The target is a LytR/AlgR family response regulator transcription factor from Spirosoma.

Target sequence: MNAPLPPLSKLIKIPGIASPVQSETISHFEGFGNYSRLFFLGKSAPVVVSQTLKLFELQLPNFLRVSKSHLVNPQHIISLDNLKGRSNQLTLSNEVFVPVSRRRIDGIRTQLSVQGVH

Starting nanobody (both chains numbered sequentially): QVQLVESGGGLVQAGGSLRLSCAASGSLSNAYLLGWYRQAPGKQRELVAVIFYSGPANYADSVEGRSTISSDNAKNTVYLQLSSLKPEDTAVYYCNALYPSGGGYLARDQYWGQGTQVTVSS

Modelled complex:
């Protein structure tokens, strides 16, 4: 039996959550004002935290900033939808759709292609 | 290519319990994420439970406290135990697995089973 590739995961401390969080359980962050909503895969309700996406980007350098309002765990990206004439969007493993800004789409596409996500 | 085959569905009375099984043709120890989804008539498919490679499990709010996801690598099988079943749990239940596709840690192959029907009568 072949050993699996280990998932890219690390423990991070989130204010308001008692135990450190394994990053692989995080689906994405959504920014609003000076706050962020933290979404976990499998949970419908986000955790509201008083840090901005920029702070989480620094803690989670492998996460992808796909717009000014979204920071996404690439481990959960299934596909990037590039329909002509429509906003580009990512599909995540829990079937959540996340828009990708026009400014960032080329960089995101390149990063996903190098990492084998299409 | 991995094939997933669900079993254990059926008709069950409200308040009852059911264990769903999903047999995989490949090793489950190679999967990054294993999960169960369900789709009720007229609704979008929703996530029920996931188990992550590092051990944590997450559950949809609608089943938290009355469901357990687990895996048995020796049998290449993932399970979903449901208890205190309600008519709103009636759905087709799908097994789902994410495997590495060989291009790096972000490359994923997603596989789905064909589904098993669960019907909960009042």

Every structure and binding change here comes from a prediction model, not from a measurement.

## Step 1: Positions 52 and 110

Problem: What does F52K+Q110L do to the nanobody?

Solution: It is predicted to bind much more weakly. The binder's Phe52, in CDR2, rests against the target's Glu24, Thr25, Leu41 and His76, while Gln110 in CDR3 is peripheral. The variant has no reliable pose, perhaps because charged lysine cannot replace a flat ring.

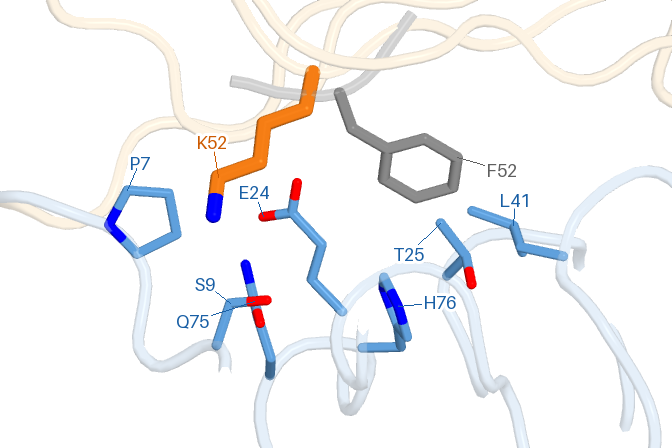
F52K overlaid on the earlier pose near Glu24, Leu41 and His76, with the old side chain gray, the new orange and target residues blue. The close-ups each come from a single predicted structure, whose polar contacts are dashed; only those that persist from model to model count as bonds in the text.

## Step 2: Positions 33 and 50

Problem: How does L33Q+V50I fare?

Solution: It is predicted to impair binding. Leu33 in CDR1 and Val50 in CDR2 both lean on the target's Leu41. Added polarity or bulk could disturb this hydrophobic contact, but the new pose is too uncertain to tell.

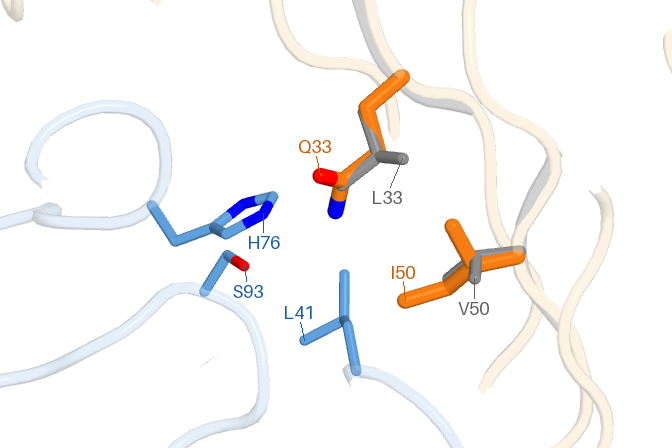
L33Q+V50I overlaid on the earlier pose near target Leu41.

## Step 3: Neighbors in CDR2

Problem: What about F52M+Y53F?

Solution: The pair is predicted to impair binding severely, with no dependable pose. Tyr53, which lies against the target's Pro7, gives up only a hydroxyl. Losing the ring at 52 seems the likelier cause.

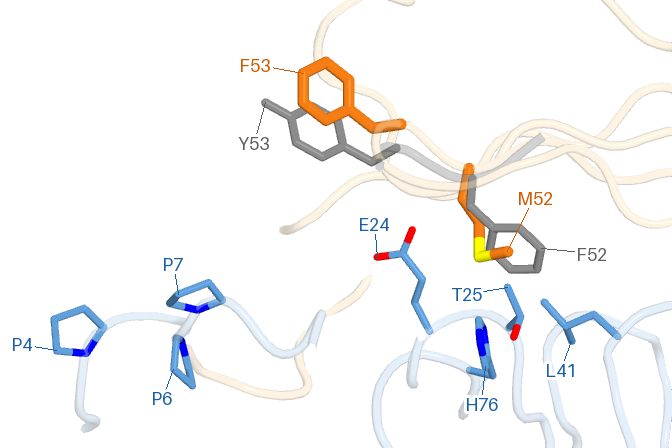
F52M+Y53F near target Pro7, Glu24 and Leu41.

## Step 4: Across three loops

Problem: What follows from N30S+Y53F+S54A+S101N?

Solution: Binding is predicted to be far weaker, and the pose is unresolved. Ser54 hydrogen-bonds to the target's Glu24, which alanine's side chain cannot do. Asn30 and Ser101 only graze the target, though any swap could contribute.

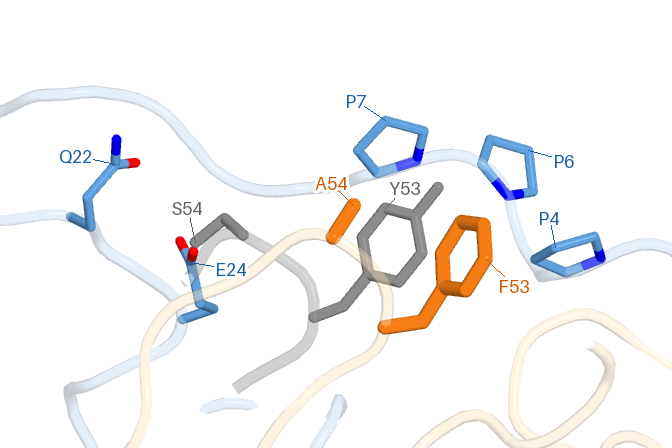
Y53F+S54A near target Pro7 and Glu24.

## Step 5: Neighbors in CDR3

Problem: Does A107L+R108H help?

Solution: The variant is predicted to bind more weakly. Ala107 has no consistent partner, while Arg108 lies along the target's Gln75. With no trustworthy new pose, neither swap can be singled out.

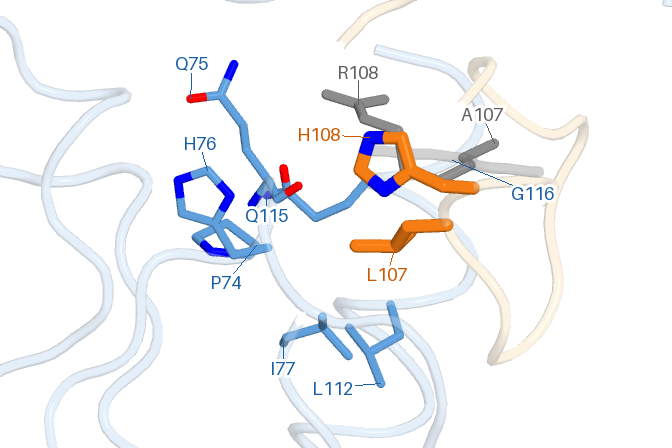
A107L+R108H near target Gln75 and Ile77.

## Step 6: Positions 54 and 100

Problem: What does S54L+P100A change?

Solution: It is predicted to impair binding greatly, leaving the placement uncertain. Leucine puts a greasy side chain where Ser54 bonds to the target's acidic Glu24. Replacing Pro100, which skims target Leu5, may also loosen CDR3.

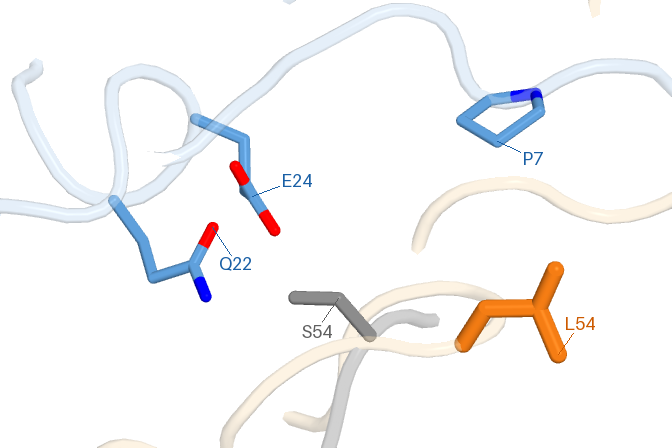
S54L near target Gln22 and Glu24.

## Step 7: A four-way swap

Problem: How does N30G+F52L+L106T+R108H compare?

Solution: It is predicted to bind far more weakly, without a credible pose. Asn30 and Leu106 contribute little contact, so suspicion falls on Arg108 and especially Phe52, again stripped of its ring. The starting design remains the incumbent.

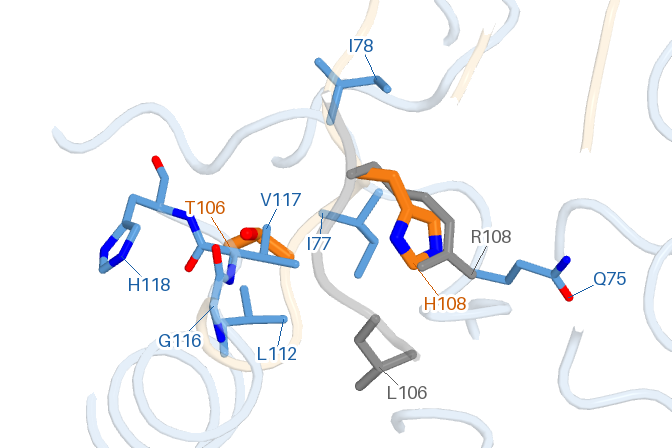
L106T+R108H overlaid on the earlier pose near target Gln75 and Ile78.

## Step 8: Positions 56 and 59

Problem: What happens with P56V+Y59F in CDR2?

Solution: The pair is predicted to improve binding and becomes the incumbent. Val56 keeps proline's contact with the target's Thr25, while Phe59 loses a backbone hydrogen bond to target Lys43. Elsewhere, Arg108 gains one to the backbone of target Pro74. Removing proline may let the loop settle, but the local contacts don't explain the gain.

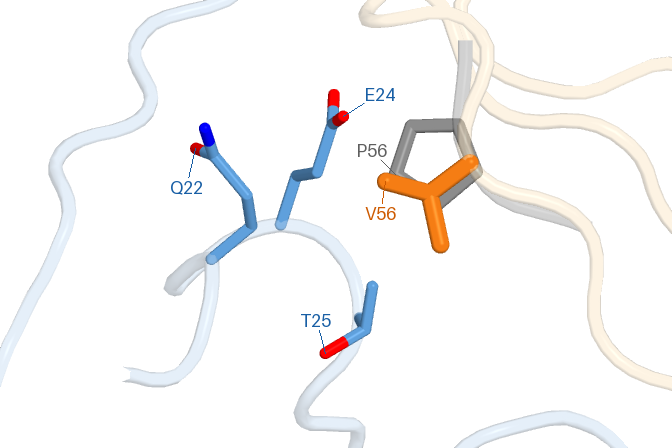
P56V near target Gln22, Glu24 and Thr25.

## Step 9: Positions 32 and 103

Problem: Is Y32K+G103Y an advance?

Solution: It is predicted to bind more weakly. Tyr32 in CDR1 sits on the target's Pro7, whereas lysine only brushes target Leu8. In CDR3, Tyr103 adds bulk for just a glancing contact with target Val114.

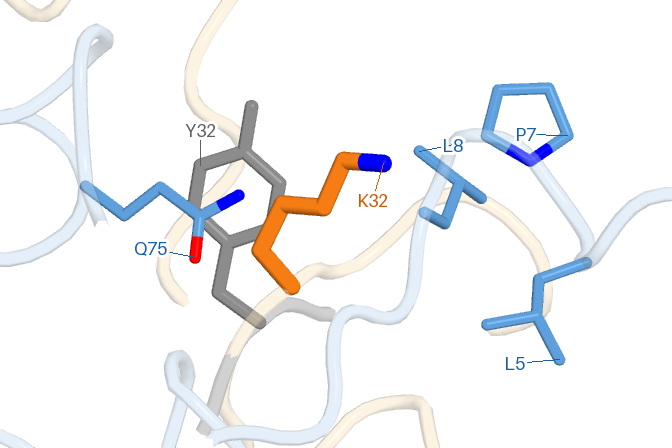
Y32K near target Pro7 and Leu8.

## Step 10: Positions 103 and 108

Problem: What about G103T+R108H?

Solution: Predicted binding is essentially unchanged, so the incumbent stays. Arg108's hydrogen bonds to the backbone of target Pro74 and Gln75 disappear, but His108 and Thr103 both bond to target Gln115, and Thr103 meets target Asn2. The exchange appears roughly even.

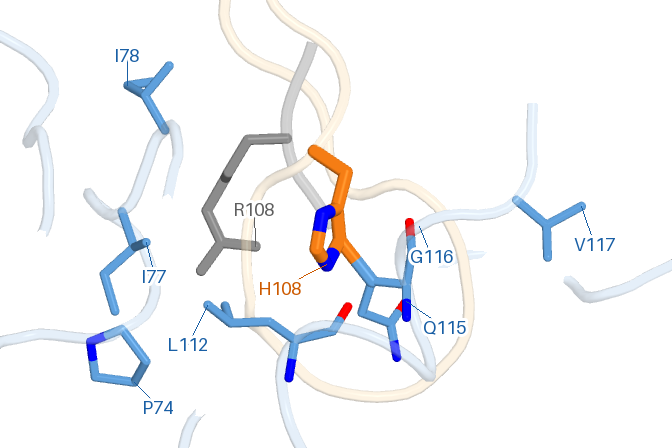
R108H near target Pro74 and Gln115.

## Step 11: Positions 52 and 107

Problem: How does F52Y+A107K perform?

Solution: It is predicted to impair binding. Tyr52 meets the target's His76 but leaves its Leu41, as does the binder's Leu33, and Ser54 loses its backbone bond to target Glu24. The added hydroxyl may displace the ring. Lys107's new contact with target Ser79 apparently does not compensate.

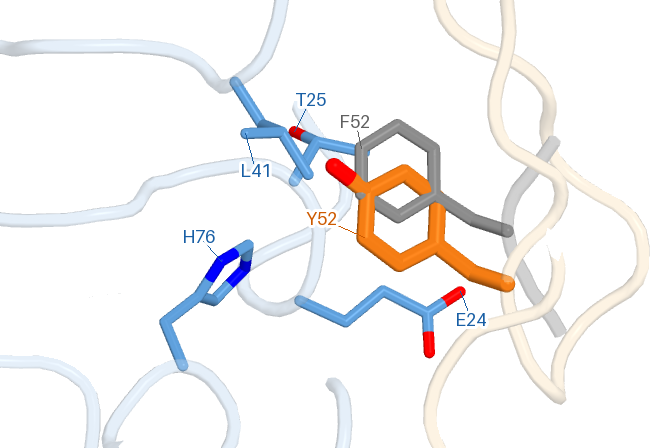
F52Y near target Glu24, Leu41 and His76.

## Step 12: CDR1 and CDR3

Problem: What does L33E+G104S+L106W+Q110N do?

Solution: The design is predicted to bind much more weakly, with no settled pose. Glu33 puts a charge where leucine meets the target's hydrophobic Leu41, a plausible cost. Bulky Trp106, or shortening Gln110 against target Ile78, could also matter.

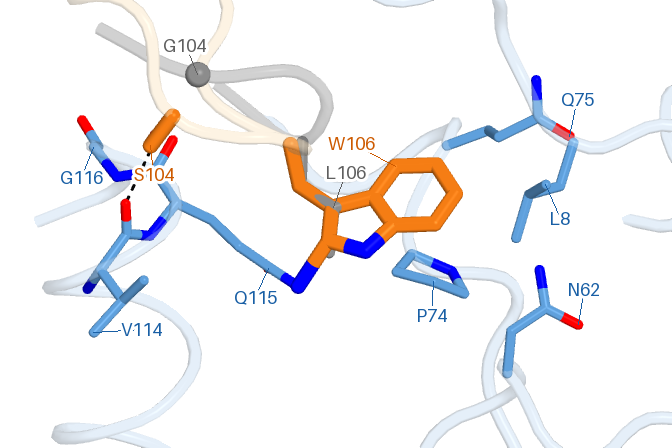
L106W+G104S near target Pro74 and Gln115.

## Step 13: The same two loops

Problem: And Y32N+G102R+Y105L+L106V?

Solution: This set is predicted to bind more tightly and is carried forward. Tyr105 lay on the target's Leu5; Leu105 instead rests on target Arg109 and pairs backbones with target Leu80. Asn32, Arg102 and Val106 make only light contact. CDR3 appears to align with a target strand, though no single swap can claim the credit.

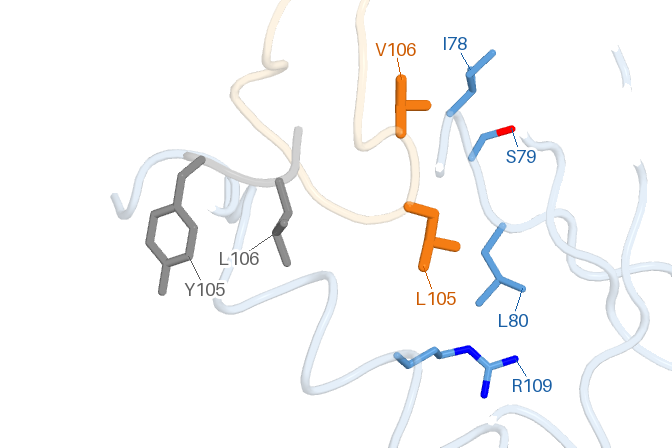
Y105L+L106V near target Ile78, Leu80 and Arg109, with the two binders overlaid.

## Step 14: Positions 32 and 108

Problem: What comes of N32Y+R108K?

Solution: The pair is predicted to impair binding, although Tyr32 regains the target's Pro7. Lys108 keeps the bonds to target Pro74 and Ile78 but loses the one to Gln75's backbone. Arginine's branched tip may bridge neighboring carbonyls better.

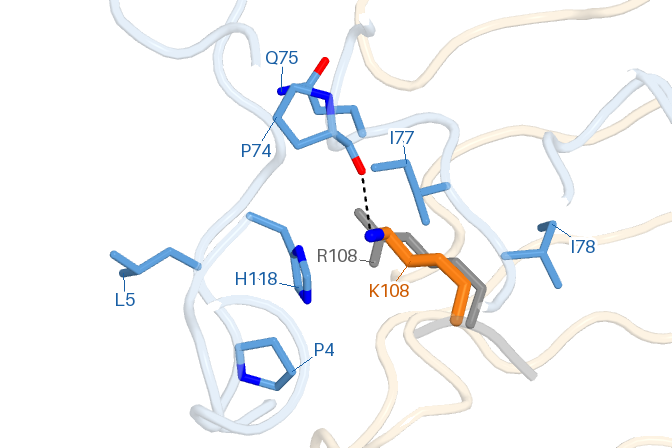
R108K near target Pro74, Gln75 and Ile78.

## Step 15: Positions 57 and 58

Problem: How does A57T+N58A fare in CDR2?

Solution: It is predicted to improve binding and becomes the incumbent. Asn58's hydrogen bond to the backbone of target Leu41 goes, and both new residues barely reach the target. However, Val56 gains target Gln22 and Glu24, and framework Asp61 pairs backbones with target Gly42. Other contacts lapse, so any benefit probably comes from reseating the loop.

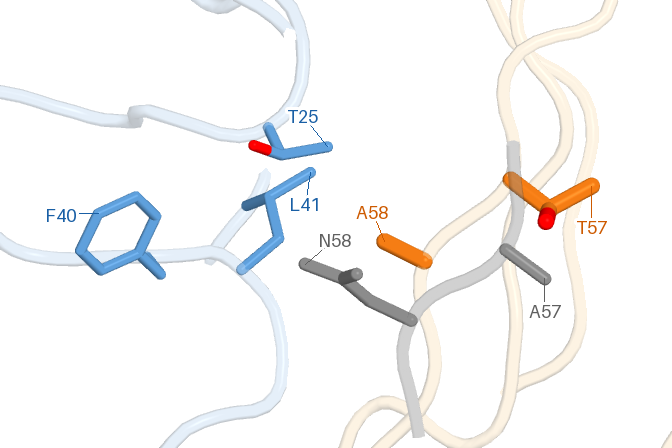
A57T+N58A near target Thr25 and Leu41.

## Step 16: Positions 32, 52, 53 and 107

Problem: What does N32D+F52W+Y53I+A107F bring?

Solution: It is predicted to bind more weakly. Trp52 and Phe107 touch more of the target, but the pose shifts, and the backbone bonds from binder positions 105 and 107 to target Leu80 and Ile78 vanish. Asp32 also drops the hydrogen bond Asn32 now makes to target His118; position 53 stays out of contact. Extra bulk may pry the paired backbones apart.

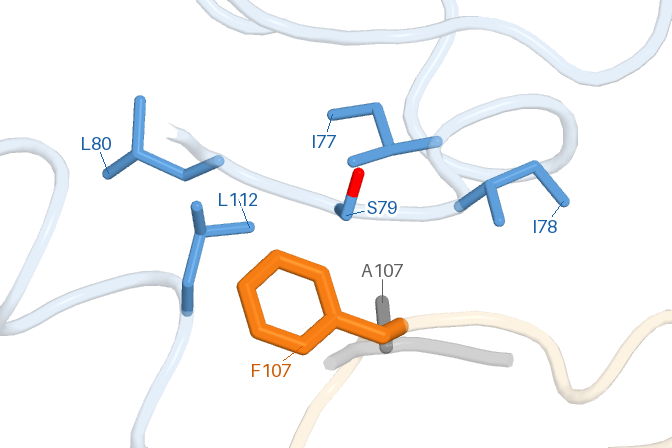
A107F near target Ile77, Ile78 and Leu80.

## What the target wants

The best design comes from step 15 and is predicted to bind far more tightly than the start. It carries Y32N+P56V+A57T+N58A+Y59F+G102R+Y105L+L106V.

Final sequence: QVQLVESGGGLVQAGGSLRLSCAASGSLSNANLLGWYRQAPGKQRELVAVIFYSGVTAFADSVEGRSTISSDNAKNTVYLQLSSLKPEDTAVYYCNALYPSRGGLVARDQYWGQGTQVTVSS

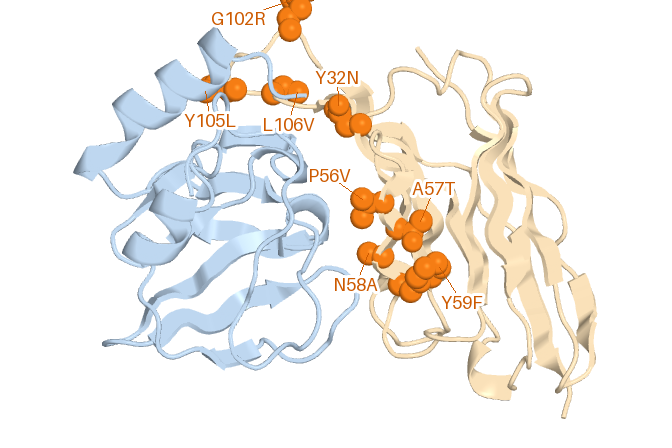
The final complex, with the target pale blue, the binder pale orange and changed side chains as orange spheres.

In CDR2, the predictions favor Phe52 against the target's Glu24, Leu41 and His76, a small hydrogen-bond donor at 54 for Glu24, and compact Val56. In CDR3, they favor backbone pairing with target Ile78 and Leu80, with aliphatic Leu105, small Ala107, and Arg108 reaching the carbonyls around target Gln75.

The framework contributes too, though it was never varied: Tyr37 bonds to target Ser93, Arg45 forms a salt bridge with target Glu95, and Asp61 and Glu64 do so with target Lys43.

The predictions argue against replacing Phe52, polar residues at 33, nonpolar ones at 54 and bulk at 107. Because the swaps always came in groups, each preference remains an inference.